The starting design is an antibody Fv modelled against an RTX toxin-activating lysine-acyltransferase from Rhodobacterales. Loops from both VH and VL gather around a charged helix of the target and reach the surfaces beside it.

Target sequence: MTDQKGTFPTVDAQTFASVMGQAVWLMAMSKDHRELPIKTVEELLSPAILLKQFRLYSQGKQPLAFVIWASVSDEIKARLDSGGKLQELTEWRSGANIVVVECISPLHPADTFIEKFMASAQEAQANA

Starting design: VH: EVQLVQSGAEVKKPGASVKVSCKASGYTDIFDAMHWVRQAPGQGLEWIGGITLDDGEKIYRRKFQGRVTMTADTSTSTVYMELSSLRSEDTAVYYCARNYKGAFGYWGQGTLVTVSS VL: DVQVTQSPSSLSASVGDRVTITCRSSQSLYKTHGRQLLSWYLHKPGKAPQLLIYEASNRASGVPDRFSGSGSGTDFTLTISSLQPEDFATYYCMQSVSFPRTFGQGTKVEIK

Modelled complex:
């Protein structure tokens, strides 16, 4: 899962389960994600949650969208821009290019949440 | 089924402000983004900015930053665009548009704003 | 900012002609799930723009099948297979991969 537990600021099991449960709930409601094999949970959701490379958008306690992002090298960004996928855990933190890997938004436009995330990420980079 | 109805034409003097409204009717989703696009005489289409109805989050084109304010009233499904410090080159037809799969699928009828002394 | 450039800026064609308009982007318009975030619009004087094509190749509801879009990455094409008299208009492409949204400069299609 991860080799750097000291760089995870304490993702306790209850928090992990809560975030995973909400992400899977959104997947089950999503036309684009509900037919994916269960291994997608291990290959996509688990890395994102353990690395804290996600954004959960909610209205109250109701989850609305789950955005998964990575910080990648120029080479990996070019691969993703051509329709490729992340292949190794180390690629999720391979460089400075912030990219959205997946957005699970079953009831509302995914682009809204992708754009909210990207605006926030770009503002954080500008202020760093 | 979605209809976007804009406020009427405006004539303004340089230095004034204008506020154009855009009311959505029919099916609406407060998580959709609403955008403003203008066309000056003899010019192409120019994106001004956008706002989401759910929380009023805004993104403006840099050249309008500081002169444009977009607001939303979710109770009436209405968005507003206010452009201040008007100049003659702001004379244009102003359109509101609703996002649809990364495109502008629904457009208001347009509001002519004329800035002349 | 992502720039999109149309070619040609204007053209004249006869009813029944095949018309091709190109749009070139300064950056790839590819997004997650293979989406190509390029759209095409028809604009006639005194009317609001009308969406023709979204995500590079999908016709919007009610758009005649003589309109088609193609392309990927940075190079995109709108094709009108058999030009009709009502197709006299200015056509615009727009990228939506990033903010600001940017339009091409337009292509005026004149029928005669």

All structures and effects described here are computed, and none rests on a binding measurement. Numbering runs sequentially along each chain. Binder residues are marked VH or VL, and unmarked residues belong to the target.

On the helix, K116 forms salt bridges with VH D54, VH D55 and VH E57, while D111 pairs with VL R35 and E115 with VL R101. VL F99 rests against E115, and the backbone of VH G102 hydrogen-bonds to D111. VH F31 lies against L64, H108 and F113, and VH D29 hydrogen-bonds to H108. Elsewhere, VL Y30 covers D81 to G83, and VL H33 hydrogen-bonds to E102.

What does VH D29L do?

Result: Computed binding goes down. The aspartate lies against H108 and hydrogen-bonds to it, a bond that the similarly sized leucine side chain cannot make. That loss may matter here, but the mutant has no reliable pose to confirm it.

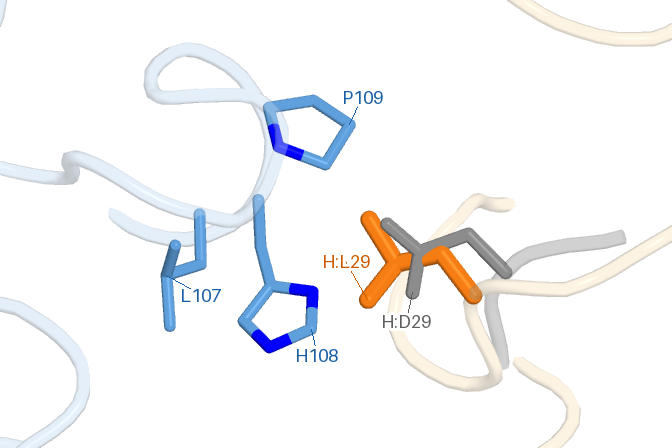
VH D29L overlaid on the starting pose near target L107, H108 and P109, with the old side chain gray, the new one orange and target residues blue. The close-ups each come from a single predicted structure, whose polar contacts are dashed; the text follows the consensus of the predictions, so the two can differ.

How does VH F31Q + VH A33Y fare?

Result: The pair is predicted to impair binding severely. Glutamine removes the ring that meets L64, H108 and F113, while tyrosine adds bulk where alanine only grazes T112. Lost nonpolar contact or crowding could be responsible, but the mutant cannot be placed with confidence and the two effects cannot be separated.

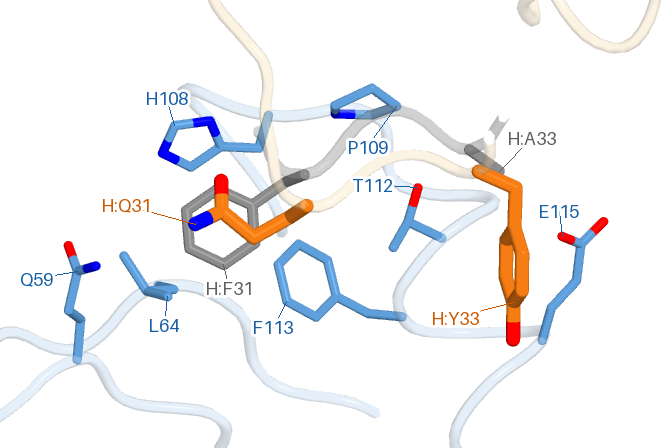
VH F31Q + VH A33Y overlaid on the starting pose, with target L64, H108, T112 and F113.

What happens with VH A33T + VL Y30D?

Result: This mutant is predicted to diminish binding. Threonine introduces a branched side chain near T112, and aspartate replaces the ring covering D81, S82 and G83. An acid beside D81 could be repelled, although the pose is uncertain and either replacement may be at fault.

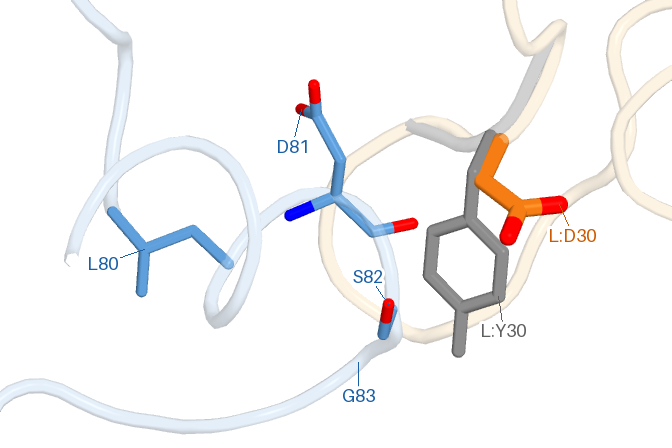
VL Y30D overlaid on the starting pose beside target L80, D81, S82 and G83.

How does VH D29H compare?

Result: Computed binding goes down, with no dependable pose. Histidine can form hydrogen bonds, yet like leucine it falls short of aspartate. This suggests that a small, negatively charged partner suits H108 in the starting design.

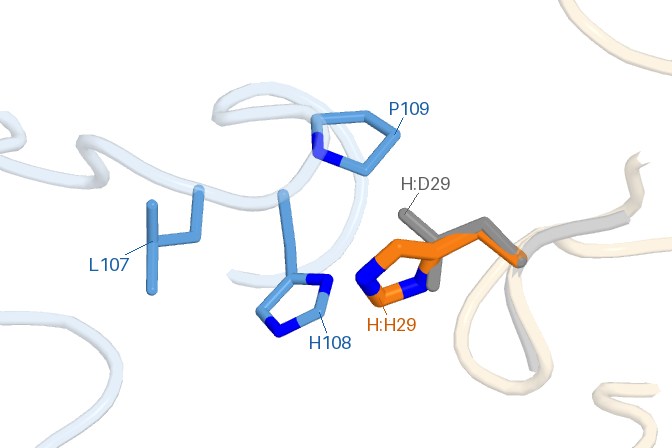
VH D29H overlaid on the starting pose near target L107, H108 and P109.

What is the effect of VH F31L?

Result: It is predicted to impair binding. Leucine stays hydrophobic but lacks the broad, flat face that phenylalanine presents to L64, H108 and F113. Its own contacts are unresolved, but a reasonable inference is that this partly aromatic patch prefers a ring.

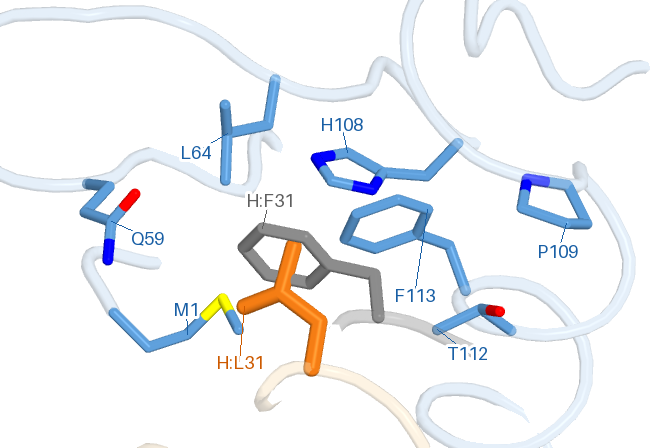
VH F31L with target L64, H108, T112 and F113.

What does VH N99R do?

Result: It is predicted to boost binding, and the mutant becomes the best design so far. Asparagine makes no lasting contact, whereas arginine lies along D111 and T112, hydrogen-bonds to T112 and forms a salt bridge with E115. Its length and positive charge appear well matched to this acidic face of the helix. VH D29 loses its close packing against H108.

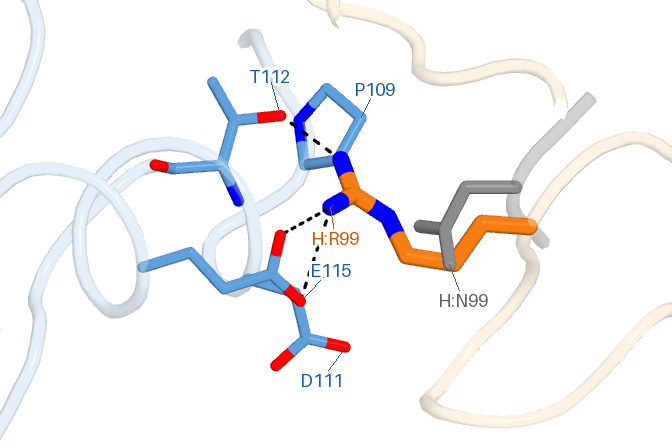
VH N99R with target P109, D111, T112 and E115.

What happens with VL H33K?

Result: Computed binding is essentially unchanged, so histidine stays. Its hydrogen bond and close fit with E102 give way to a lysine salt bridge with the same residue. The two ways of engaging this acid seem roughly equivalent.

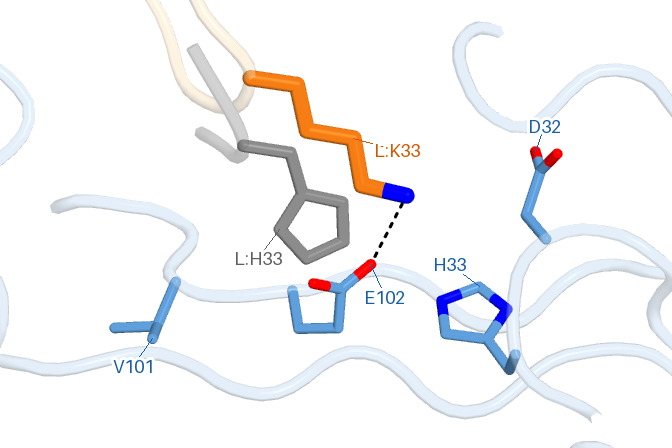
VL H33K with target D32, V101 and E102.

How does VH E57Q fare?

Result: Computed binding goes up, and the replacement is carried forward. In the best design so far, the glutamate no longer holds its original salt bridge to K116 or any stable contact. Glutamine settles against K116 and hydrogen-bonds to its backbone. With two binder aspartates already serving that lysine, a neutral amide that can donate a hydrogen bond may be more useful than a third acid.

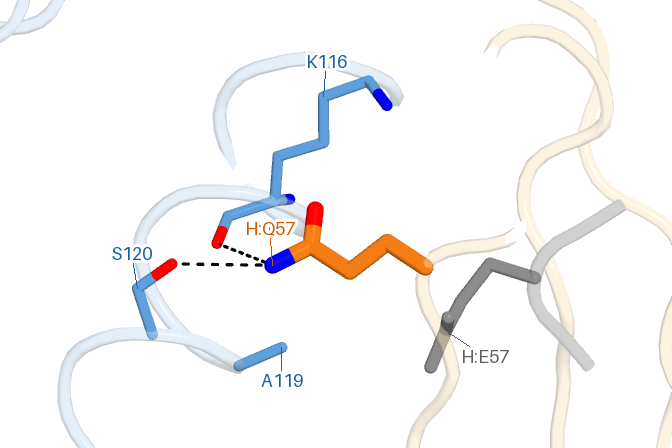
VH E57Q with target K116, A119 and S120.

What is the effect of VH R99H?

Result: It is predicted to diminish binding, so arginine remains. Histidine still touches D111 and E115 but gives up the T112 hydrogen bond and the E115 salt bridge, probably because it is shorter and mostly neutral. The VH F31 backbone also loses its bond to T112. New contacts from VH D32 to T112 and from VH Q57 to S120 apparently do not compensate.

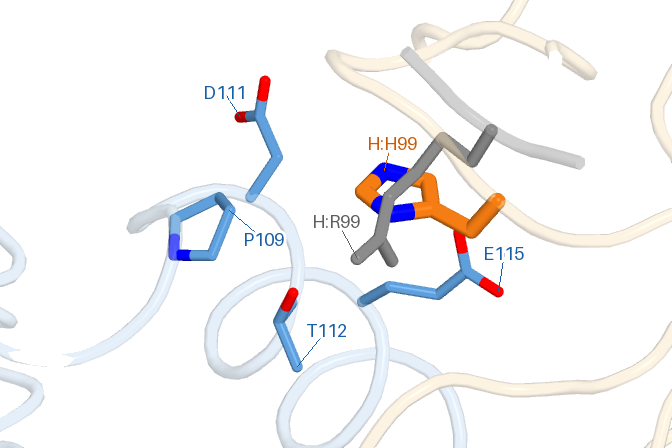
VH R99H with target P109, D111, T112 and E115.

How does VH D54L + VH I59L compare?

Result: Computed binding goes down, and neither replacement is kept. VH L54 only brushes K116, where aspartate forms a salt bridge. VH L59 extends the isoleucine's contact with A119 to M118 and Q122. Elsewhere, hydrogen bonds appear at Q122 and D81 and disappear at H108 and D111. The lost charge pair may outweigh the wider contact, but neither replacement is tested alone.

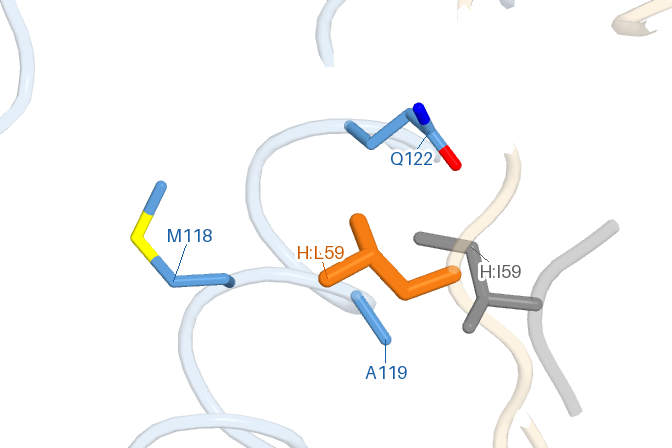
VH I59L with target M118, A119 and Q122.

What happens with VH G102L + VL K31F?

Result: The pair is predicted to improve binding greatly, and both join the best design so far. VH L102 rests against D111 in place of the glycine's backbone hydrogen bond. VL F31 reaches V100, I114 and M118, a nonpolar patch with which lysine makes no consistent contact. Burying that patch is a plausible source of the gain, although the credit belongs to the pair.

Hydrogen bonds also form from VH H35 to E115, VH T52 to K116 and VL T32 to the V100 backbone. VL Y30 leaves G83, and VH D29 loses its bond to H108, which therefore seems dispensable in this setting.

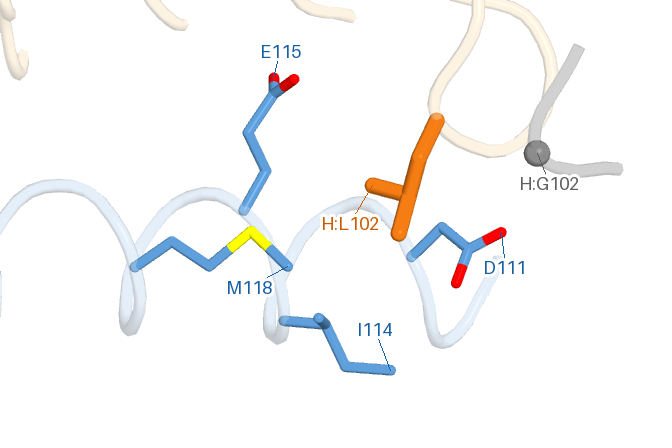
VH G102L with target D111, I114, E115 and M118.

What does VH L102Y + VL S28Q do?

Result: Computed binding goes down sharply, and the pair is set aside. Tyrosine touches I114 as well as D111 and makes a backbone hydrogen bond to D111, while glutamine firms up the serine's faint contact with D81. However, VL F31 loses M118, VL T32 loses its bond to V100, and VL R35 switches its salt bridge from D111 to target D32. VH R99 gains a salt bridge to D111. The larger side chains may unsettle the first VL loop, though their separate roles are unknown.

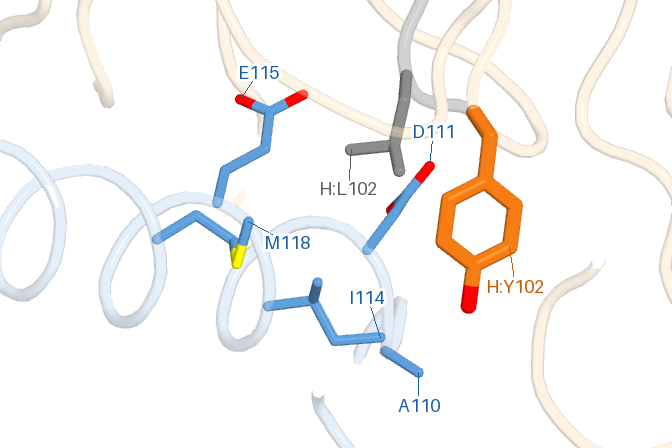
VH L102Y with target D111, I114, E115 and M118.

How does VH L102V fare?

Result: It is predicted to impair binding, so leucine stays. Both side chains lie against D111, and the only contact lost is the hydrogen bond from VH T52 to K116. The shorter, beta-branched valine may fill the space less well, but the local contacts do not explain the difference.

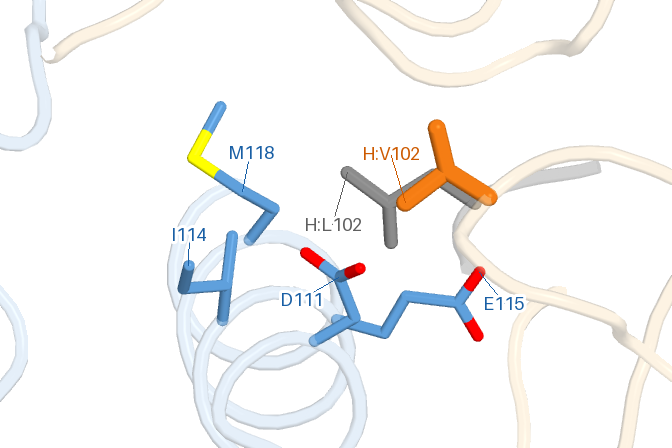
VH L102V with target D111, I114, E115 and M118.

What is the effect of VH R99Y?

Result: Computed binding goes down, and arginine is retained. Tyrosine keeps contact with D111 and hydrogen-bonds to both the side chain and backbone of T112, but no longer engages E115. Among other shifts, VH D29 regains its bond to H108 and VH F31 loses its backbone bond to T112. Asparagine, histidine and tyrosine all lack the E115 salt bridge, which points to that pairing as arginine's advantage.

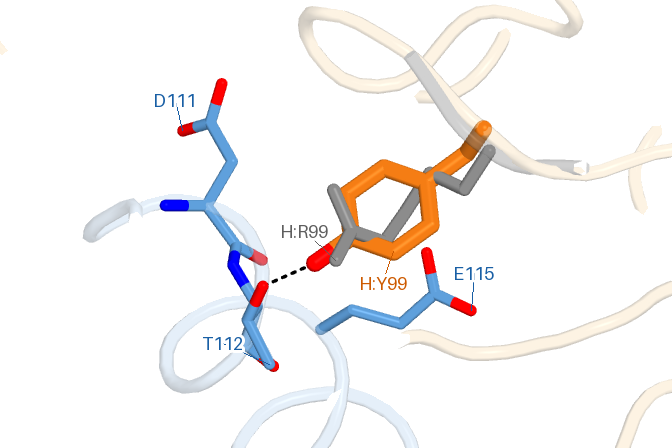
VH R99Y with target D111, T112 and E115.

How does VL Y30F compare?

Result: Computed binding holds about level, and tyrosine stays. Without the hydroxyl, the ring still meets D81 but loses its contact with L80, including a hydrogen bond to that backbone. The bond seems to add little overall.

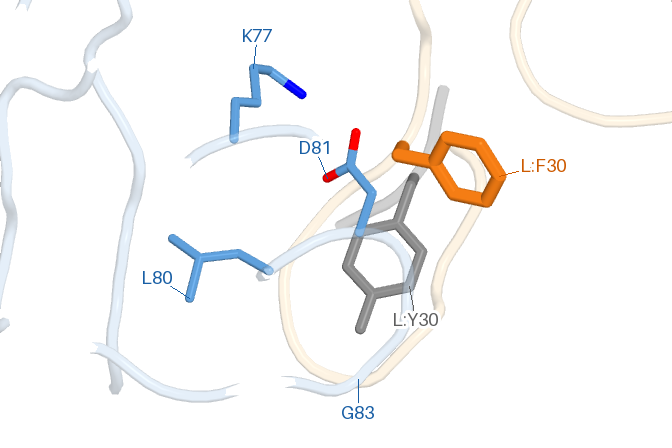
VL Y30F with target K77, L80, D81 and G83.

The best design overall carries VH E57Q + VH N99R + VH G102L + VL K31F. It is predicted to bind far better than the starting design, and its interface is modelled with confidence.

Final design: VH: EVQLVQSGAEVKKPGASVKVSCKASGYTDIFDAMHWVRQAPGQGLEWIGGITLDDGQKIYRRKFQGRVTMTADTSTSTVYMELSSLRSEDTAVYYCARRYKLAFGYWGQGTLVTVSS VL: DVQVTQSPSSLSASVGDRVTITCRSSQSLYFTHGRQLLSWYLHKPGKAPQLLIYEASNRASGVPDRFSGSGSGTDFTLTISSLQPEDFATYYCMQSVSFPRTFGQGTKVEIK

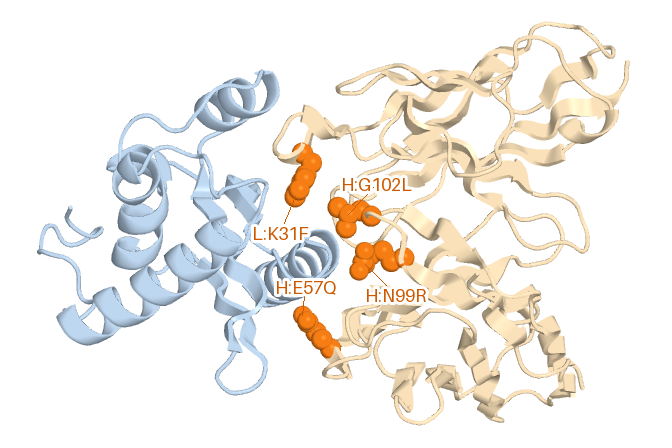
The final complex, with the target pale blue, the binder pale orange and the side chains that differ from the start as orange spheres.

The predictions favor a binder that matches the charges along the target helix. The acidic D111 and E115 are served by a long, positive arginine at VH 99, together with VL R35 and VL R101. K116 takes the acids VH D54 and VH D55, with neutral glutamine preferred at VH 57.

Around this core, they favor well-fitted nonpolar side chains: phenylalanine at VH 31 against L64, H108 and F113, and the combination of leucine at VH 102 with phenylalanine at VL 31, the latter covering V100, I114 and M118. VL 30 accepts tyrosine or phenylalanine, and VL 33 accepts histidine or lysine.

The predictions argue against giving up the arginine at VH 99 or the ring at VH 31, shortening VH 102 to valine, and, at least in the starting design, putting leucine or histidine at VH 29. Larger residues at VH 33, leucine at VH 54, tyrosine at VH 102 and an acid at VL 30 also warrant caution, although each appears only alongside another replacement.